Engineer: The target is a JAB domain-containing protein from Paenibacillus, possibly just one domain of it: MLDSTAASTLSLSPQAYASIVSYCQSQLPNEACGLLASSVTSPSSTLSDNVPLAVDVALPIANVHPEPRHAFTFDPQAWINAYYFMMRTNQSLIGYFHSHPTTAPIPSLSDAAGLPQGTDPVMLIVSFAATQPQLSAYRLLSSAQTWFTLTVAITPEAPIK

The starting nanobody is: QVQLVESGGGLVQAGGSLRLSCAASGSNLRFYYVGWYRQAPGKQRELVAAIIAFGNIKYADSVKGRFTLSRDNAKNTVYLQMNSLKPEDTAVYYCNVLSESDYWGQGTQVTVSS

In silico complex, binder last:
């Protein structure tokens, strides 16, 4: 069901920001991809209403798409390993990232089709179309099938109470 | 808390087919990553197939091309279509969310005769 609460900002810790950009850069000219997680959000929380949009962990996952310059597919075993690692270390899945080696950081129709139904994940896109990496973030509300643009901010995580 | 119940097992001749169902209640399956596992006598439980992000599916090498995992969110059910069954596929089959939980249901027995 659509989560009626929409955060307008995705907060990245400085460490998460650096690791995402560095990894995506290292994979050029291929698309890179991976998971976005929060160590400050309980994984047992109910969906989306109680999950802050703060990311302090990035988990890269190998892109095994046959045409990796233009698309991505998560390596399924690496995805499962990362998902269980996240749970063992008390992290919550916030969303996914991938890179656009040559195009703007705008989601495609295929990006929307590739997201799991019934979830509202964050999609972070890192573009290398310009001379400096550009980051854009979106949230797909699957019940509405609408991308909502998020402001990306590089901030320390809020303290856990 | 989602509750999962397996069904659809039975006795089948080698080369035959079965369709297993994993019906959910208490929550919607759309919020979970779900997998099928199996355990043969004297062996460890192994992952057979799991739905991961973007609708991708991890299959065990021993079942690729023969088994198909699918999800029907309207029916709150995950299916495992098993074709070209072999005696080696004989096991109790379980469905579960991908989690660290130690909870496992009773499973459903699949027996493939030669």
């Amino acid at each position: 069901m659509l989560d009626s609460t929409a955060a307008s900002t995705l907060s990245l810790s400085p460490q998460a920001y650096a690791s995402i950009v560095s990894y995506c850069q290292s994979q050029l000219p291929n698309e890179a991809c991976g998971l976005l997680a929060s160590s400050v959000t309980s994984p047992s929380s109910t969906l989306s209403d109680n999950v802050p949009l703060a990311v302090d962990v990035a988990l890269p996952i190998a892109n095994v798409h046959p045409e990796p310059r233009h698309a991505f597919t998560f390596d399924p075993q690496a995805w499962i390993n990362a998902y269980y690692f996240m749970m063992r270390t008390n992290q919550s899945l916030i969303g996914y990232f991938h890179s656009h080696p040559t195009t703007a950081p705008i989601p495609s129709l295929s990006d929307a089709a590739g997201l799991p139904q019934g979830t509202d994940p964050v999609m972070l896109i890192v573009s290398f179309a310009a001379t400096q990496p550009q980051l854009s973030a979106y949230r797909l509300l699957s019940s509405a099938q609408t991308w909502f643009t998020l402001t990306v901010a590089i901030t320390p995580e809020a303290p856990i109470k | 808390q989602v509750q999962l119940v397996e069904s659809g097992g039975g006795l089948v001749q080698a080369g035959g087919s079965l369709r297993l169902s994993c019906a959910a209640s208490g929550s919607n399956l759309r919020f979970y990553y779900v997998g099928w596992y199996r355990q043969a006598p004297g062996k460890q439980r192994e992952l057979v197939a799991a739905i991961i992000a973007f609708g991708n599916i991890k299959y065990a090498d021993s079942v690729k091309g023969r088994f198909t995992l699918s999800r029907d969110n309207a029916k709150n059910t995950v299916y495992l279509q098993m074709n070209s069954l072999k005696p080696e596929d004989t096991a109790v089959y379980y469905c579960n969310v991908l989690s660290e939980s130690d909870y496992w249901g009773q499973g459903t027995q699949v027996t493939v005769s030669s």

Analyst: All structures and binding changes here are computed predictions, not measurements.

Engineer: Numbering each chain sequentially, take A53H in the nanobody's CDR2. If built, would it beat the starting design?

Analyst: Probably not; it is predicted to fall far short. Ala53 nestles against the target's Phe74, Trp79 and Tyr96, while the histidine variant has no reliable placement. A larger, polar ring may not fit there with the binder seated this way.

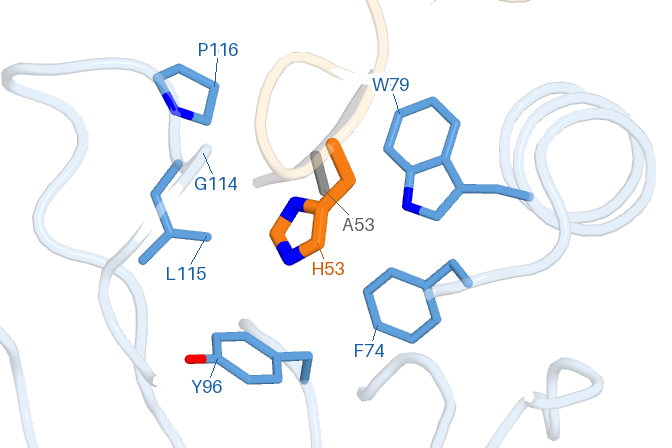
A53H near the target's Phe74, Trp79 and Tyr96, with the old side chain gray, the new one orange and target residues blue. These views use one predicted model apiece and draw its polar contacts as dashes; a bond that most other predictions lack is treated as absent in the text.

Engineer: How would you describe the impact of F54L+L98Y?

Analyst: Most likely very negative. In CDR2, Phe54 lies among the target's Phe72, Phe74, Tyr96, Gly114, Leu115 and Met123, with a backbone hydrogen bond to Gly114. In CDR3, Leu98 rests on the target's Tyr83 and Tyr84. The variant docks uncertainly, and either the lost ring or the added bulk could be responsible.

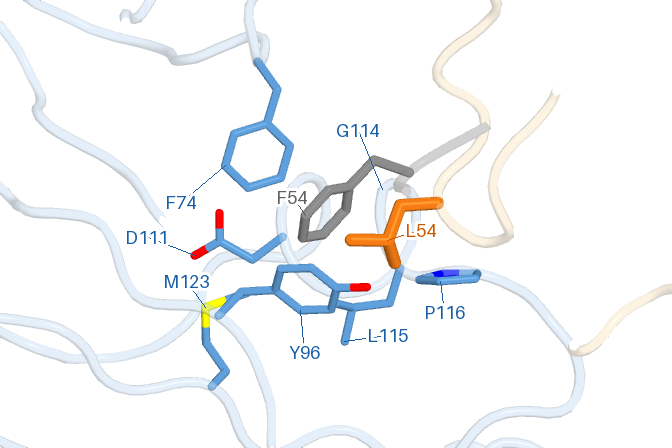
F54L overlaid on the earlier pose, near the target's Phe74, Tyr96 and Leu115.

Engineer: True or false: I57T+L98N strengthens binding.

Analyst: False; predicted binding gets much weaker, with no dependable pose. Ile57 in CDR2 only grazes the target's Pro76, so I suspect the polar asparagine replacing Leu98 against two target tyrosines, but the swaps aren't separated.

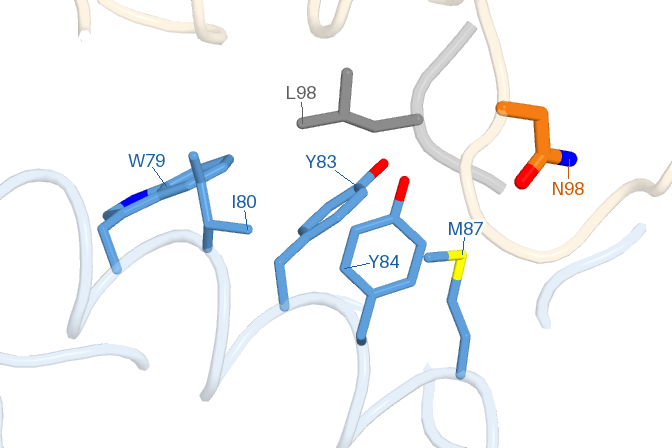
L98N overlaid on the earlier pose, near the target's Tyr83 and Tyr84.

Engineer: Give me the consequence of S99D.

Analyst: Decline, and a steep one, as modelled. Ser99 in CDR3 just brushes the target's Tyr84 and Met87, yet the aspartate variant finds no convincing pose. Such light contacts don't explain that.

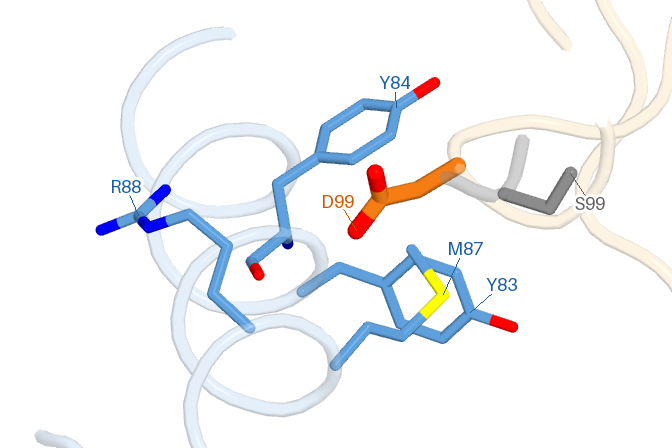
S99D overlaid on the earlier pose, near the target's Tyr84 and Met87.

Engineer: Would I52K, in CDR2, outdo the parent?

Analyst: Probably not; it should fall well short. Ile52 sits against Pro76, Trp79 and Ile80, a hydrophobic face of a target helix. Lysine would bring a charge onto that face, which may be why the variant can't be placed reliably.

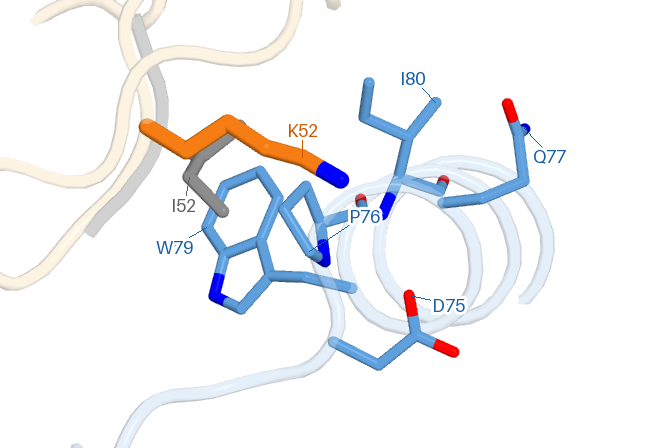
I52K overlaid on the earlier pose, near the target's Pro76, Trp79 and Ile80.

Engineer: What impact does S99Y have?

Analyst: Negative, most likely, though less so than aspartate. The light touch on the target's Tyr84 and Met87 again gives way to an uncertain pose. With both an acid and an aromatic losing, serine may matter for the shape of CDR3.

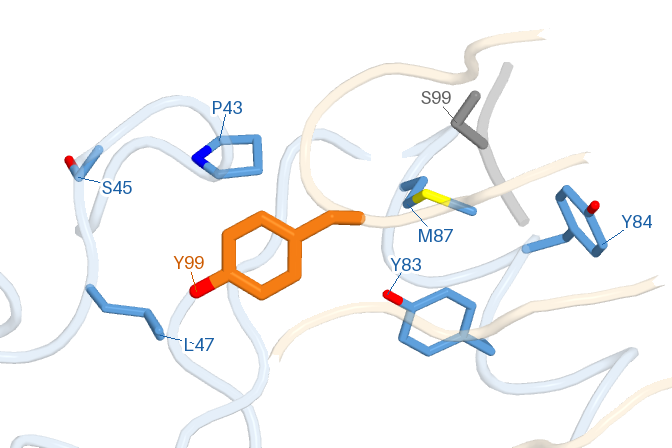
S99Y overlaid on the earlier pose, near the target's Tyr83, Tyr84 and Met87.

Engineer: True or false: L98N+S99A improves binding.

Analyst: False; it is predicted to be far weaker, with no settled pose. The binder gives up both Leu98's hydrophobic contact with the target's Tyr83 and Tyr84 and Ser99's hydroxyl. Both Asn98 variants fare badly, but each carries another swap.

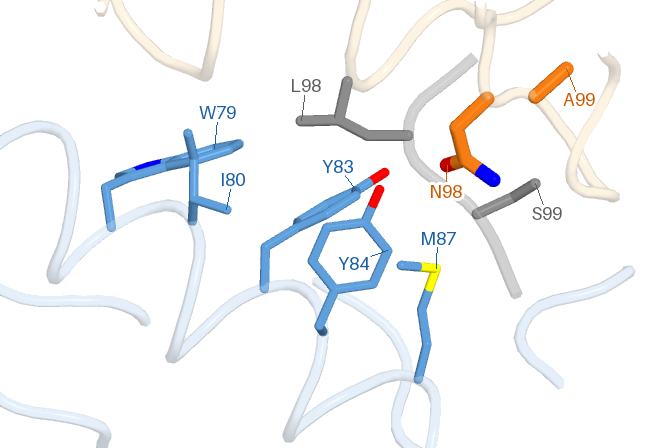
L98N+S99A overlaid on the earlier pose, near the target's Tyr83, Tyr84 and Met87.

Engineer: A verdict on K58W?

Analyst: Improvement, in the predictions. Lys58 in CDR2 lies against the target's Pro76 and Ile80. Tryptophan keeps both contacts and adds packing and a hydrogen bond with Gln77. A broad ring with an NH donor seems to suit this helix better than a flexible, charged chain. This becomes the parent.

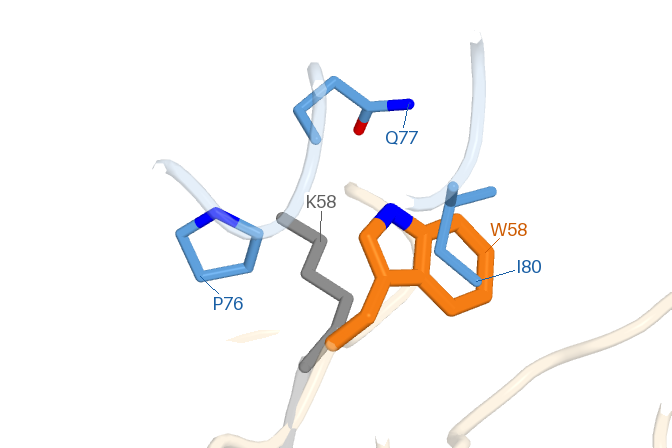
K58W beside the target's Pro76, Gln77 and Ile80.

Engineer: Would W58K+S99A beat that new parent?

Analyst: Probably not; the expected shortfall is large and the pose unresolved. Restoring lysine removes the ring that bonds to the target's Gln77, while Ser99 had only faint contact with its Tyr83 and Met87. The drop seems too big for the reversal alone, so alanine may cost something too.

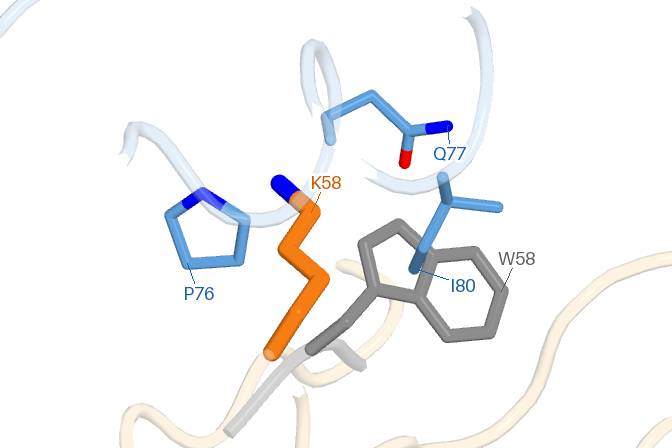
W58K beside the target's Pro76, Gln77 and Ile80.

Engineer: How would you rate the effect of F54M?

Analyst: Negative, most likely. Methionine only skims the target's Phe72, Ala113 and Gly114, losing Phe54's close fit among the aromatics and its backbone bond to Gly114. The binder's Phe31 also leaves the target's Gly118. A flexible chain apparently can't stand in for the flat ring.

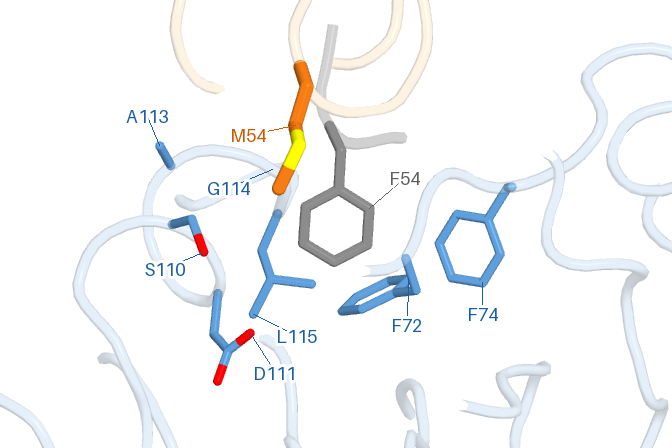
F54M near the target's Phe72, Phe74, Ala113 and Gly114.

Engineer: True or false: W58V tightens binding.

Analyst: False; modelled binding is much weaker, and the docking is uncertain. Valine is hydrophobic but short, so it probably can't span the target's Pro76, Gln77 and Ile80, and its side chain offers Gln77 no hydrogen bond.

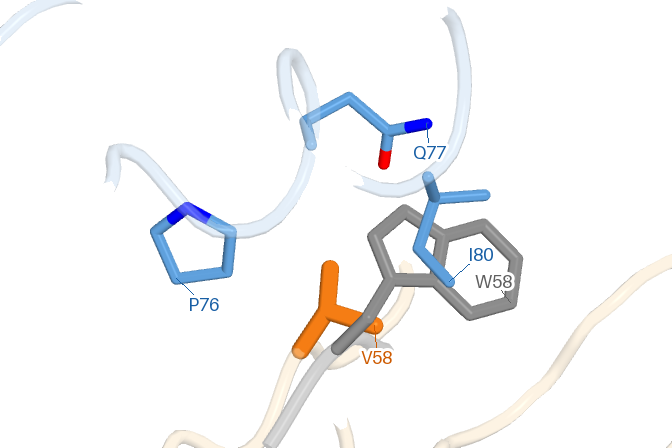
W58V beside the target's Pro76, Gln77 and Ile80.

Engineer: Sum up S99L.

Analyst: Decline, predicted to be large. Leucine makes only glancing contact with the target's Tyr83 and Thr119, and the binder shifts. Its Arg30 reaches the target's Gln117 and its Tyr32 reaches Leu93 and Pro116, but its Phe31 loses Gly118 and its Ala53 loses Phe74. The new contacts evidently don't compensate.

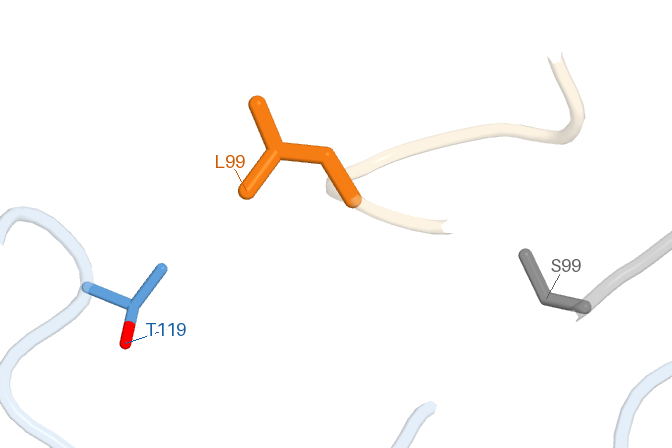
S99L near the target's Thr119, with the old binder overlaid on the new pose.

Engineer: If Y33F were built, would it beat the parent?

Analyst: Most likely, yes. Tyr33 in CDR1 contacts the target's Trp79 and Pro116 and hydrogen-bonds to its Tyr96. Phenylalanine gives up that bond, keeps the other two contacts and adds the target's Tyr83 and Leu93. Hydrophobic packing seems worth more here than the hydroxyl. Phe33 joins Trp58 in the parent.

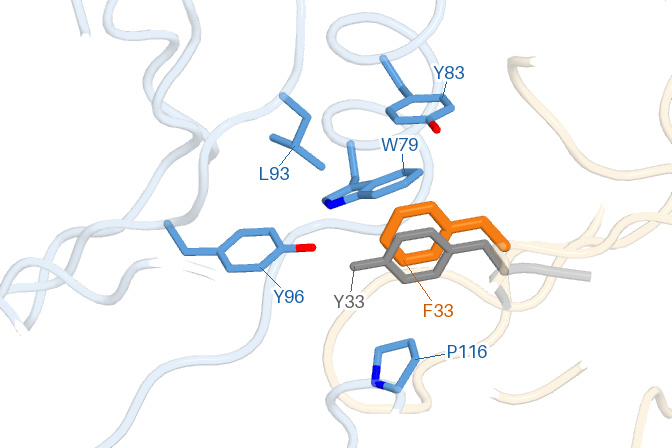
Y33F among the target's Trp79, Tyr83, Leu93, Tyr96 and Pro116.

Engineer: What is the impact of F31D+A53H?

Analyst: Positive, most likely, and both swaps carry forward. In CDR1, Phe31's packing against the target's Gln117 and Gly118 becomes backbone-to-backbone hydrogen bonding from Asp31. His53 leaves the target's Trp79 and Tyr96 to lie against Phe72, Thr73, Phe74, Gly114 and Leu115, bonding to Phe74's backbone.

The pose shifts too. The binder's Tyr32 gains the target's Gly118 and Thr119, and framework Tyr37 bonds to Tyr83. Meanwhile the binder's Phe33, Ile52 and Phe54 lose the target's Tyr83, Ile80 and Phe72, respectively.

Engineer: But A53H alone lost badly.

Analyst: On the starting design, yes. Asp31, Phe33 or Trp58 may allow a seating that makes room for histidine, but neither swap in this step can take the credit alone.

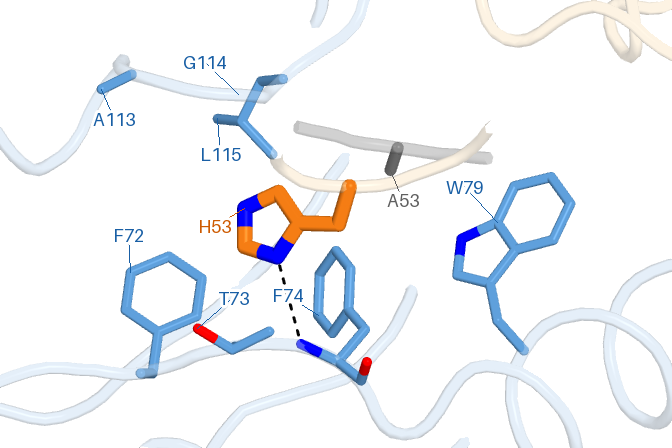
A53H near the target's Phe72, Thr73, Phe74, Gly114 and Leu115.

Engineer: True or false: I52L+S99A strengthens binding.

Analyst: False; a sharp weakening is predicted, with no trustworthy pose. Ile52 fits against the target's Pro76 and Trp79, where leucine's different branching might sit poorly. Ser99 hardly meets the target's Thr119, but every variant replacing it has lost, so either swap could be the cause.

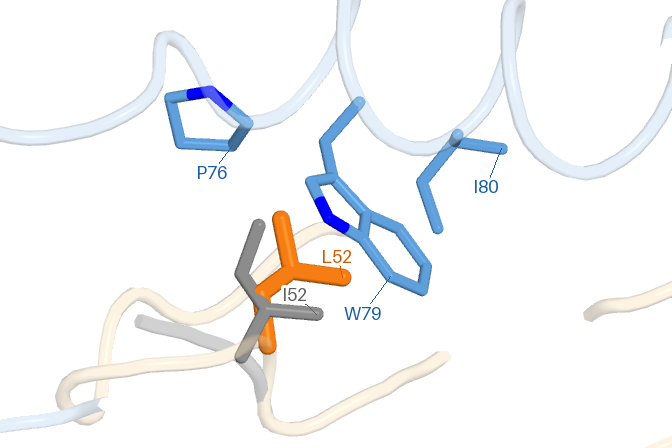
I52L overlaid on the earlier pose, near the target's Pro76, Trp79 and Ile80.

Engineer: And D31N?

Analyst: Decline, as computed. Asn31 loses the backbone bonds to the target's Gln117 and Gly118 and merely brushes Gly118 and Thr119. As the binder shifts, its Tyr32 leaves those two residues, its Phe33 trades the target's Pro116 for Tyr83 and Leu93, and its Tyr37 bonds to Tyr84. Since the lost bonds run between backbones, aspartate probably helps indirectly, perhaps by positioning CDR1.

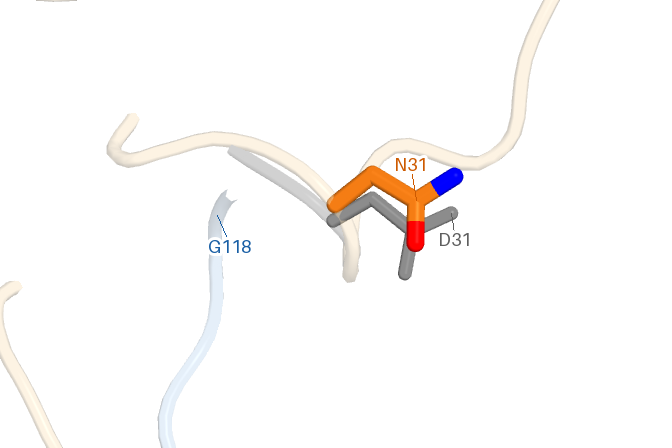
D31N near the target's Gly118, with the old binder overlaid on the new pose.

Engineer: Would Y32L+F33I come out ahead of the parent?

Analyst: Probably not; it is expected to trail by a wide margin. Leu32 makes no lasting contact where tyrosine covered the target's Gly118 and Thr119, and Ile33 keeps the target's Trp79 but exchanges Pro116 for Tyr83. In the shifted pose, the binder's Ile52 gains the target's Ile80 and its His53 gains Trp79 and Tyr96, but the bonds from its Asp31 and Tyr37 disappear. One or both rings may hold CDR1 in place.

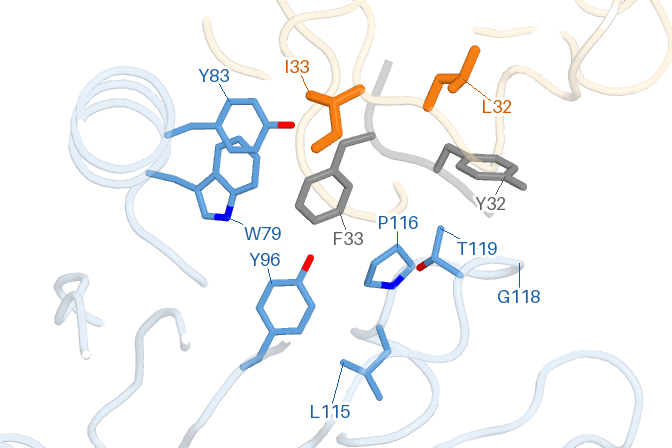
Y32L+F33I near the target's Trp79, Tyr83, Pro116, Gly118 and Thr119.

Engineer: How would you describe the impact of A50V?

Analyst: Strongly negative, most likely. Ala50 in CDR2 makes slight contact with the target's Ile80, and the valine variant has no clear placement. That contact explains little, though a branched side chain might crowd the site.

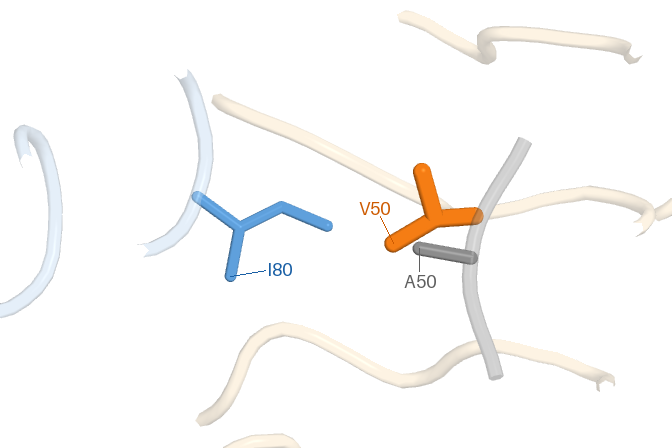
A50V overlaid on the earlier pose, near the target's Ile80.

Engineer: Which design is best overall?

Analyst: The one carrying F31D+Y33F+A53H+K58W, which is predicted to bind far better than the start and has a confidently modelled interface: QVQLVESGGGLVQAGGSLRLSCAASGSNLRDYFVGWYRQAPGKQRELVAAIIHFGNIWYADSVKGRFTLSRDNAKNTVYLQMNSLKPEDTAVYYCNVLSESDYWGQGTQVTVSS

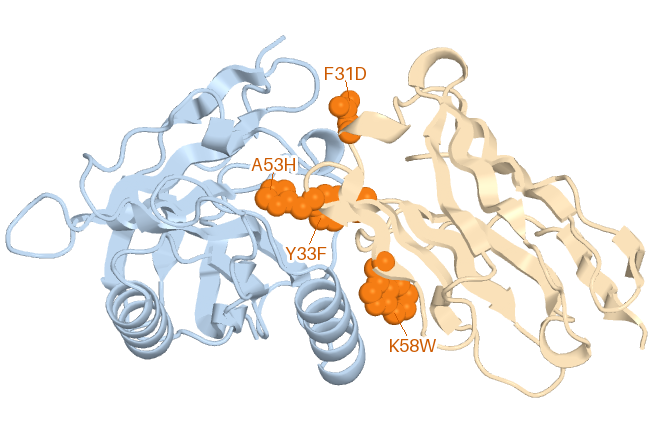
The final complex, with the target pale blue, the binder pale orange and the side chains changed from the start as orange spheres.

Engineer: So what does this target want from a binder?

Analyst: The predictions favor hydrophobic cover for the target helix running from Pro76 to Tyr84. The binder supplies it through Phe33, Leu47, Ile52, Leu98 and a large ring, Trp58, which also hydrogen-bonds to the target's Gln77. The target's loops around Phe74 and Gly114 suit rings at binder positions 53 and 54, although histidine at 53 gains only alongside other swaps.

At the edges, the predictions favor the binder's Asp31 and Tyr32 against the target's Gln117 to Thr119. The binder's Tyr37 also bonds to the target's Tyr83, and its Glu100 to Ser92 and the backbone of Leu93, though neither was varied.

On the binder, they argue against a positive charge at 52, asparagine at 31, and non-aromatic replacements at 54, 58 or the 32 and 33 pair. They also favor leaving Ala50 and Ser99 alone: both hardly meet the target, yet every variant that changes them is predicted to bind worse.